Biochemist: The target is an ArsR family transcriptional regulator from Clostridiaceae.

Target sequence: MLSVQNFLKLISDESRLRILMLLTETSLCVCELEGILNLSQPKVSKVLSKFRDLGLVTDHRKGKFIYYELHLTDPIQKSMIESLKGHIKDLPQLYSDYQRLALKDQFSTSCCNNIEKKGD

Starting minibinder: DLDDIILELIYELQRSFEYYYYYVYDDDDDDDDEDDELEQKMSEFMNELYRIIDNYDKYDSFSYYILYDLNELLDKFKEFIRN

Backbone model:
Amino acid sequence: MLSVQNFLKLISDESRLRILMLLTETSLCVCELEGILNLSQPKVSKVLSKFRDLGLVTDHRKGKFIYYELHLTDPIQKSMIESLKGHIKDLPQLYSDYQRLALKDQFSTSCCNNIEKKGD
Amino acid sequence: DLDDIILELIYELQRSFEYYYYYVYDDDDDDDDEDDELEQKMSEFMNELYRIIDNYDKYDSFSYYILYDLNELLDKFKEFIRN
């Protein structure tokens, strides 16, 4: 069981918080998270592995990709996250991340296009 | 069948890459610059996997070729983590 203090320590990291908050909206794969957040694939994968090991996310296969979804069962953790979500417009980085979700609408596999040709 | 084997191997590779990087660097205990080389190497493995997946998506009829490429990638990774 993850204590309140350990949960707060976990999400005090900017990358972890950004990934967690996007997963409140929808399930996402590593490529989508990389593209939305401009984080490297290994860093995204490392965070997702940590979240899965702590029981905070689950995953499922969807075609050839693994999609991750938030799995918060602790009511205190849920309340903290919902509070941040309710104030998203006051949180510039998280709000920007949320706005970028609309850009992923046509391509889970177009996240893979960044592999061939980095954004010029 | 062959498509099921390919999808299972893709899943296995994704998991292996995720867990290896997670186990080597738990939390943010390490200083920034020390891990750049490992992160770059892991990016190379992940990029190659996604290149193979893209080929599979384009060439449904080349499943044996894709399986060969996936197994080569797995062997390269096993050799990397052994050293």
């Amino acid at each position: 069981m993850l204590s309140v203090q350990n949960f707060l320590k976990l999400i005090s990291d900017e990358s972890r918080l950004r990934i967690l908050m996007l997963l409140t909206e929808t399930s996402l794969c590593v490529c989508e998270l990389e593209g939305i957040l401009n984080l490297s694939q290994p860093k995204v994968s490392k965070v997702l592995s940590k979240f899965r090991d702590l029981g905070l996310v689950t995953d499922h296969r969807k075609g050839k990709f693994i999609y991750y979804e938030l799995h918060l069962t602790d009511p205190i953790q849920k309340s903290m996250i919902e509070s941040l979500k309710g104030h998203i417009k006051d949180l510039p980085q998280l709000y920007s991340d949320y706005q970028r979700l609309a850009l992923k609408d046509q391509f889970s596999t177009s996240c893979c296009n960044n592999i061939e040709k980095k954004g010029d | 069948d062959l498509d099921d084997i390919i999808l299972e191997l893709i899943y296995e590779l994704q998991r292996s890459f995720e867990y290896y990087y997670y186990y080597v660097y738990d939390d943010d205990d390490d200083d920034d610059d020390e891990d750049d080389e490992l992160e770059q190497k892991m990016s190379e493995f992940m990029n190659e996997l996604y290149r193979i997946i893209d080929n599979y998506d384009k060439y449904d009829s080349f499943s044996y070729y894709i399986l060969y490429d996936l197994n080569e990638l797995l062997d390269k990774f096993k050799e990397f983590i052994r050293n």

Structural biologist: All structures and binding outcomes here are computed predictions, not measurements.

Biochemist: Binder Asp33, in a loop, makes no lasting target contact. Tell me if Asp33 to Tyr compromises predicted binding.

Structural biologist: No, it looks intact. The tyrosine finds no partner either, though binder Asp29 gains a salt bridge to target Lys9. We keep the starting design as the parent.

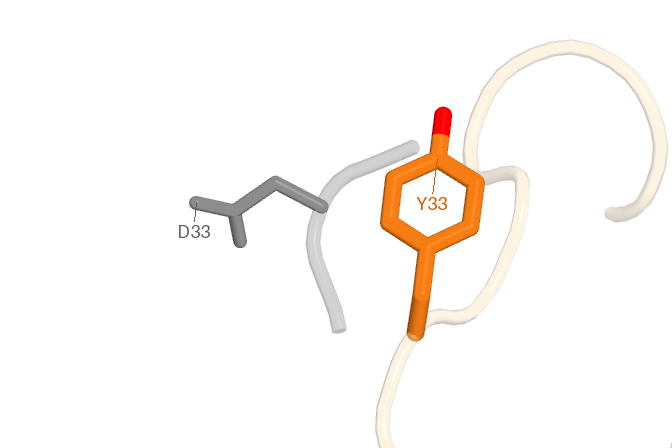
Asp33 to Tyr, with the old binder overlaid and no target residue near enough to draw; close-ups show old side chains gray, new ones orange and target residues blue. These views use one predicted model apiece and draw its polar contacts as dashes; a bond that most other predictions lack is treated as absent in the text.

Biochemist: Binder Met46, in helix 2, rests against target Gln41 and Pro42. Is Met46 to Leu likely to harm binding?

Structural biologist: Yes, likely harmful. The variant cannot be placed reliably on the target. Perhaps branched leucine lacks methionine's reach and flexibility.

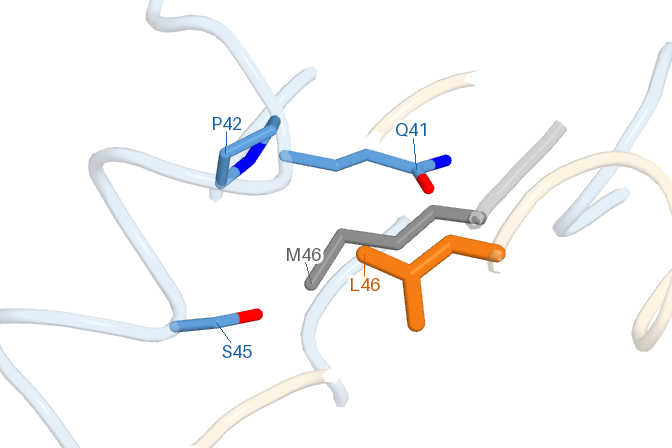
Met46 to Leu, with target Gln41, Pro42 and Ser45.

Biochemist: Binder Glu34, in the loop, has no steady partner. After Glu34 to Met, does the design bind more or less avidly?

Structural biologist: More avidly, the prediction says. Methionine lies against target Pro42 and Lys43, probably adding nonpolar contact. Binder Gln14 also gains contacts with target Phe65 and Ile66. This becomes the parent.

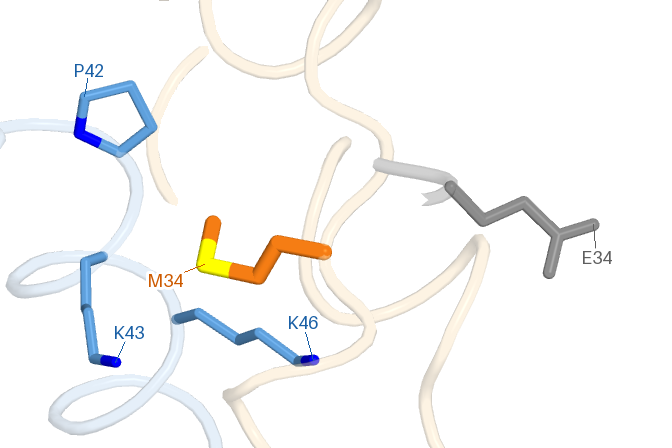
Glu34 to Met, with the old binder overlaid and target Pro42, Lys43 and Lys46.

Biochemist: Binder Gln14, in helix 1, hydrogen-bonds to the backbone of target Lys64 and Ile66 and touches Phe65 and Ile66. Would swapping the parent for the Gln14 to Arg variant improve our hit?

Structural biologist: No, a large predicted setback, with no trustworthy pose. Glutamine's amide both donates and accepts hydrogen bonds, which suits exposed backbone. Arginine is longer and only donates, so it probably cannot substitute.

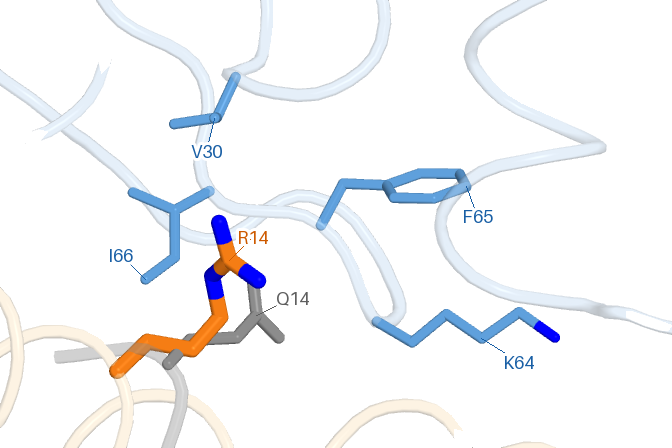
Gln14 to Arg, with target Val30, Lys64, Phe65 and Ile66.

Biochemist: Binder Ile53, in helix 2, sits against target Lys64 and Phe65. Tell me if Ile53 to Leu compromises binding.

Structural biologist: Yes, severely in the model, and the pose becomes uncertain. The two residues are isomers, so I infer that the branch position matters.

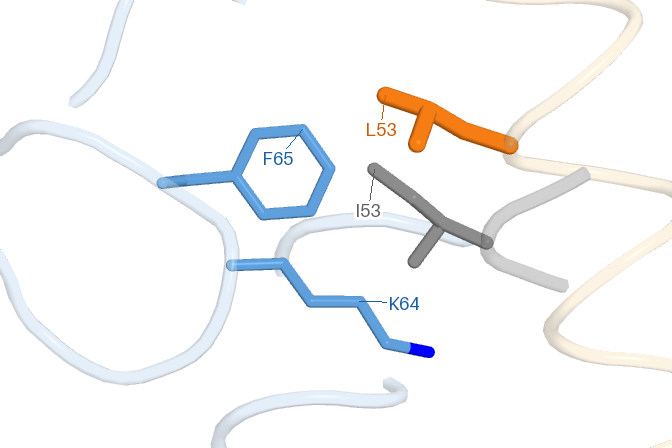
Ile53 to Leu, with target Lys64 and Phe65.

Biochemist: Binder Arg15, in helix 1, forms a salt bridge with target Asp59, touches Ile66 and lies near Arg52. Is Arg15 to Tyr likely to be harmful?

Structural biologist: No, likely very beneficial. Tyrosine hydrogen-bonds to target Asp59 and rests on both it and Ile66. It plausibly keeps a polar link while removing repulsion from Arg52. This is our new parent.

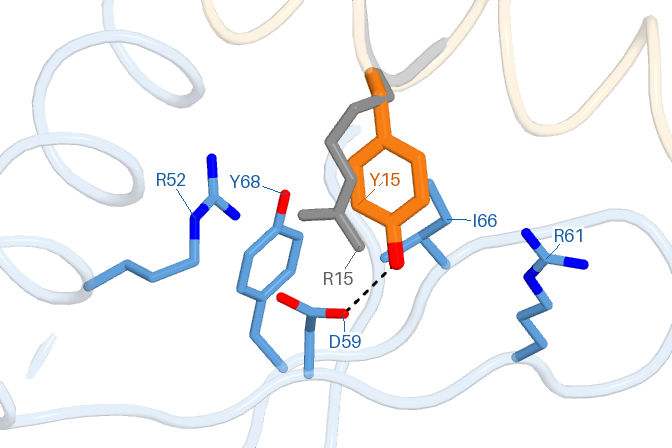
Arg15 to Tyr, with target Arg52, Asp59, Arg61, Ile66 and Tyr68.

Biochemist: Binder Tyr19, a turn along, leans on target Arg52 and hydrogen-bonds to it. After Tyr19 to Asp, is binding more or less avid?

Structural biologist: Less avid, by prediction. Aspartate and binder Glu18 both gain salt bridges to Arg52, but Glu18 leaves target Val30 and Ser45, and binder Tyr11 leaves target Phe65. In this parent, charge pairing apparently cannot make up for lost packing.

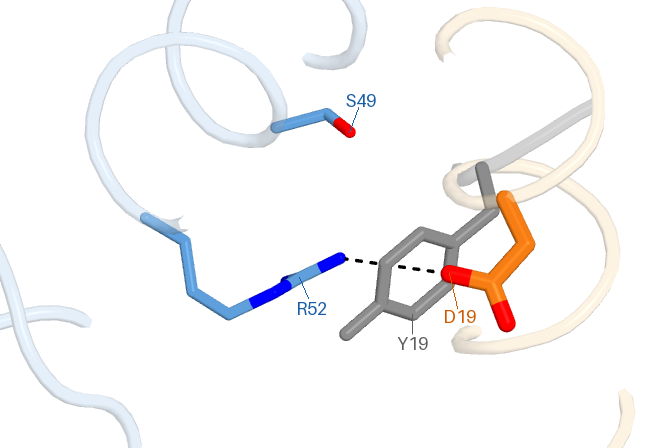
Tyr19 to Asp, with target Ser49 and Arg52.

Biochemist: Binder Tyr25, at the end of helix 1, only grazes target Lys46. Would the Tyr25 to Lys variant improve our hit?

Structural biologist: No, a predicted setback. Lysine finds no steady partner, and binder Tyr22 loses contact with target Lys46. The ring may help position its neighbors.

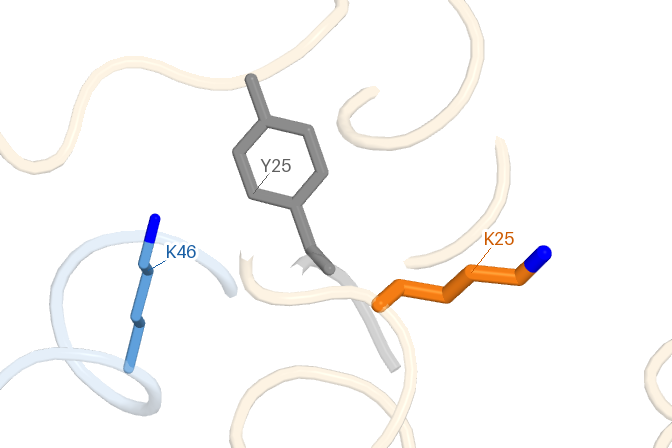
Tyr25 to Lys, with target Lys46.

Biochemist: Tell me if Leu9 to Val plus Tyr25 to Glu compromises binding. Binder Leu9, in helix 1, has no regular target contact, and Tyr25 has that glancing one.

Structural biologist: Yes, modelled binding suffers. Valine makes no contact, and glutamate only brushes target Lys46. Binder Asp27 gains a salt bridge to that lysine, while binder Asp32 loses one to target Lys43. I cannot separate the two mutations' effects.

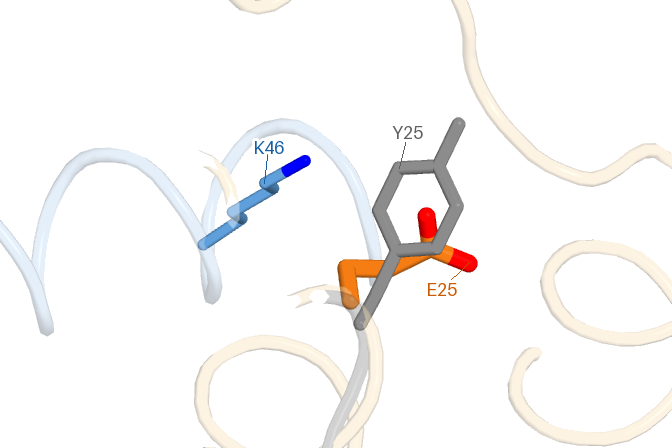
Tyr25 to Glu, with target Lys46.

Biochemist: Binder Tyr11, in helix 1, touches target Arg61, Lys64 and Phe65 and hydrogen-bonds to the Gly63 backbone. Binder Asp32, in the loop, pairs with target Lys43 but lies near Asp13. Is Tyr11 to Trp with Asp32 to Tyr likely to be harmful?

Structural biologist: Yes, likely harmful. Tryptophan keeps target Arg61 and Gly63 but loses Lys64 and Phe65, and the new tyrosine has no partner. Either poorer ring fit or the lost salt bridge could be responsible.

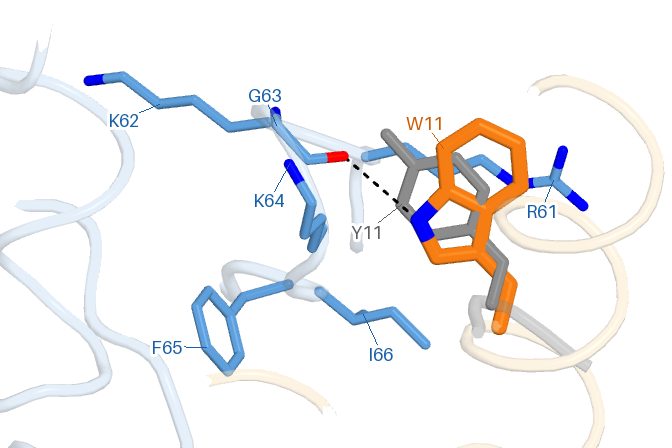
Tyr11 to Trp, with target Arg61 through Ile66.

Biochemist: Binder Tyr15 engages target Asp59 and Ile66. After Tyr15 to Leu, is binding more or less avid?

Structural biologist: Far less avid in the model. Leucine touches only Ile66, and binder Tyr11 shifts to target Asp59 and Ile66, abandoning Gly63, Lys64 and Phe65. So tyrosine seems to offer more than relief from repulsion: its ring and hydroxyl probably count too.

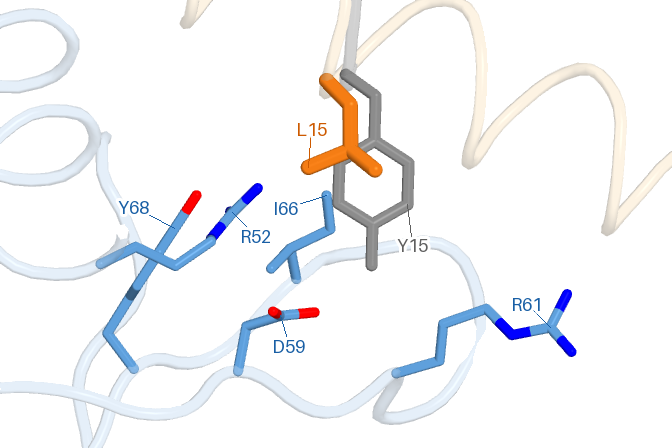
Tyr15 to Leu, with target Arg52, Asp59, Arg61, Ile66 and Tyr68.

Biochemist: Back to binder Tyr25, skimming target Lys46. Would the Tyr25 to Leu variant improve our hit?

Structural biologist: No, a computed setback. Leucine does settle against Lys46, but binder Asp32 loses its bridge to target Lys43. Every variant replacing this tyrosine fares worse, which its own faint contact does not explain.

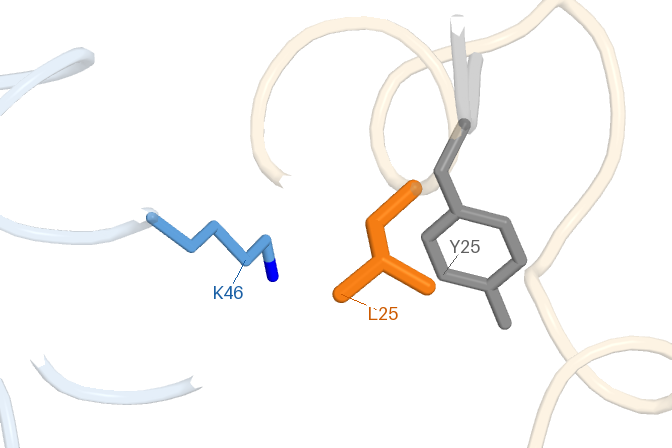
Tyr25 to Leu, with target Lys46.

Biochemist: Binder Asp29, in the loop, hydrogen-bonds through its backbone to target Arg16. Binder Asp57, in helix 2, touches and ion-pairs with target Lys64. Tell me if Asp29 to Lys with Asp57 to Glu compromises binding.

Structural biologist: No, predicted binding is intact. The new lysine has no steady contact, but glutamate preserves both interactions with Lys64, suggesting either acid serves. The parent stays.

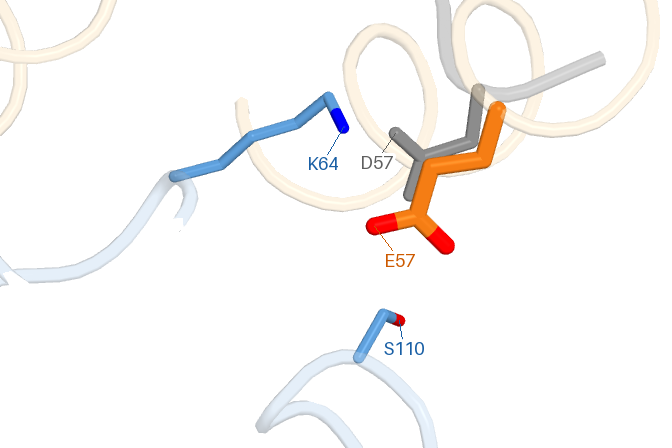
Asp57 to Glu, with target Lys64 and Ser110.

Biochemist: Binder Tyr21, in helix 1, lies against target Pro42 and Lys46, while binder Asp26, in the loop, now has no partner. Is Tyr21 to Leu with Asp26 to Lys likely to be harmful?

Structural biologist: No, likely beneficial. Leucine keeps Pro42, and the new lysine stays free. Binder Tyr25 settles onto target Lys46, and binder Glu18 shifts to pair with target Arg52. A smaller residue at 21 may allow better seating, but neither mutation is tested alone. Both go into the parent.

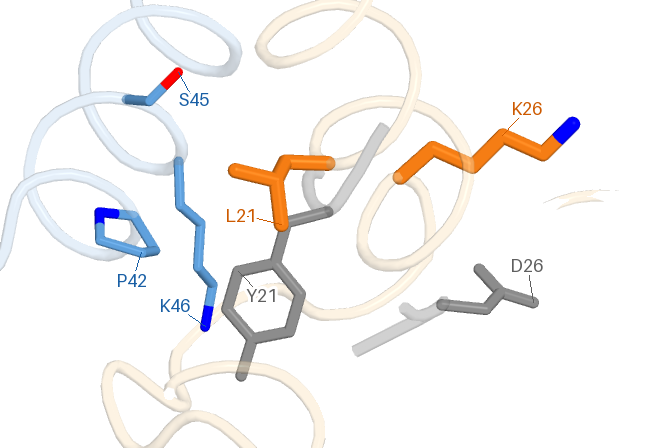
Tyr21 to Leu and Asp26 to Lys, with target Pro42, Ser45 and Lys46.

Biochemist: Binder Asp1, at the N-terminus, and Lys76, in helix 3, make no lasting target contact. After Asp1 to Asn with Lys76 to Asp, is binding more or less avid?

Structural biologist: Apparently neither; predicted binding looks unchanged. Both replacements stay off the interface, which is presumably why. We keep neither.

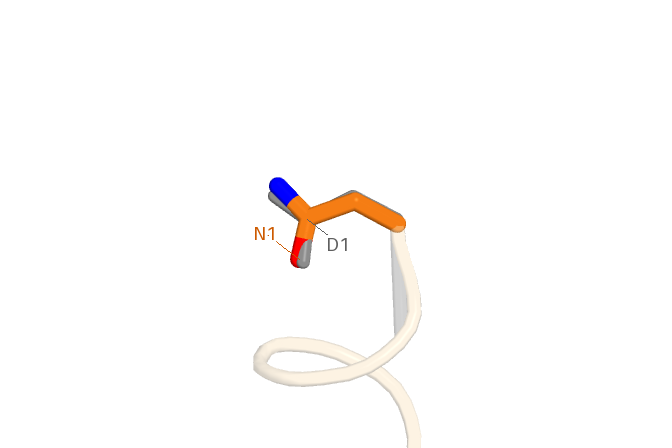
Asp1 to Asn, with no target residue near enough to draw.

Biochemist: In this parent, binder Tyr19 rests on target Arg52 without a hydrogen bond. Would the Tyr19 to Asp variant improve our hit now?

Structural biologist: No, it is a lateral change in the model, so tyrosine stays. Aspartate hardly reaches Arg52, but the surrounding contacts survive this time. The mutation's cost seems to depend on its context.

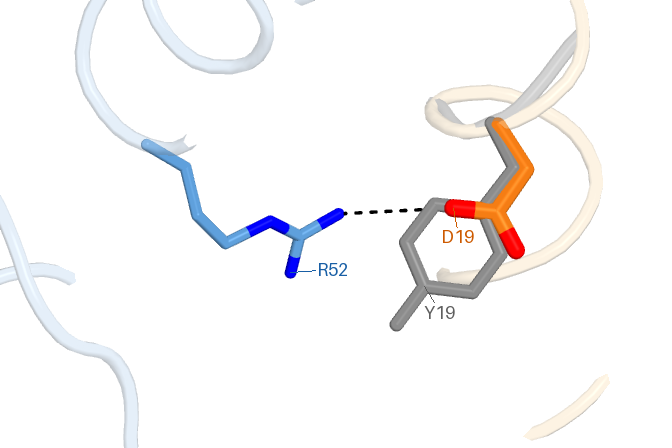
Tyr19 to Asp, with target Arg52.

Biochemist: Binder Glu18, in helix 1, pairs with target Arg52, hydrogen-bonds to Tyr68 and touches Ser49. Tell me if Glu18 to Gly compromises binding.

Structural biologist: No, computed binding is intact. Glycine's backbone hydrogen-bonds to target Ser45 and Ser49, and binder Asp32 regains its bridge to target Lys43. These may offset the lost side chain. The parent is unchanged.

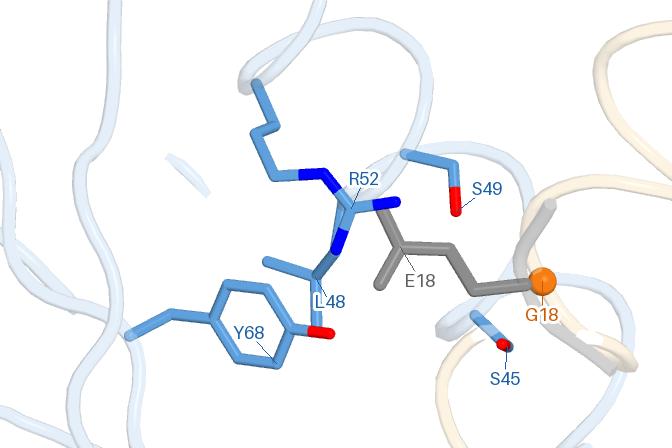
Glu18 to Gly, with target Ser45, Leu48, Ser49, Arg52 and Tyr68.

Biochemist: Binder Met42, in helix 2, sits against target Pro42. Is Met42 to His likely to be harmful?

Structural biologist: Yes, likely very harmful. Histidine touches target Gln41 and Pro42, but binder Glu39 loses packing against target Ser40 and Lys43, and binder Ser43 leaves Pro42. A rigid, polar ring probably disturbs the fit around the proline.

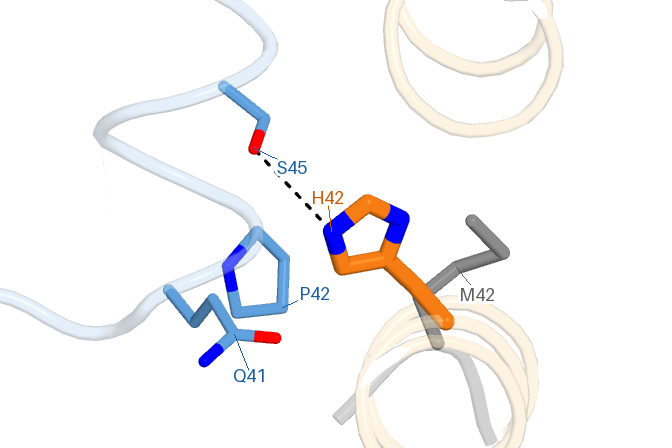
Met42 to His, with target Gln41, Pro42 and Ser45.

Biochemist: Which design comes out best overall?

Structural biologist: The one carrying Arg15 to Tyr, Tyr21 to Leu, Asp26 to Lys and Glu34 to Met. It has a confident modelled interface and is predicted to bind far better than the start.

Final sequence: DLDDIILELIYELQYSFEYYLYYVYKDDDDDDDMDDELEQKMSEFMNELYRIIDNYDKYDSFSYYILYDLNELLDKFKEFIRN

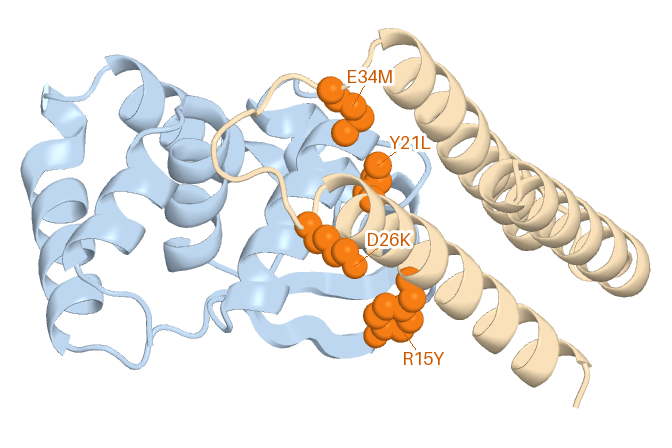
The whole final complex, with the target pale blue, the binder pale orange and changed side chains as orange spheres.

Biochemist: What does this target want from a binder?

Structural biologist: The predictions favor a close fit at two patches. Along target Asp59 to Ile66, they favor binder Gln14 for backbone hydrogen bonds, Tyr15 for a ring with a hydroxyl, and Ile53 for its branched shape. Binder Tyr11 and an acid at 57 also sit there, though they are changed only in paired mutations.

Around target Pro42, they favor flexible, nonpolar methionines at binder positions 34, 42 and 46, with leucine accommodated at 21. Binder Tyr25 is worth keeping beside target Lys46, while 18 and 19 look more forgiving in the final design.

They disfavor arginine at binder position 14 or 15, histidine at 42, and leucine at 15, 25, 46 or 53. Even on this basic surface, an added salt bridge is no assurance of better predicted binding when packing is lost.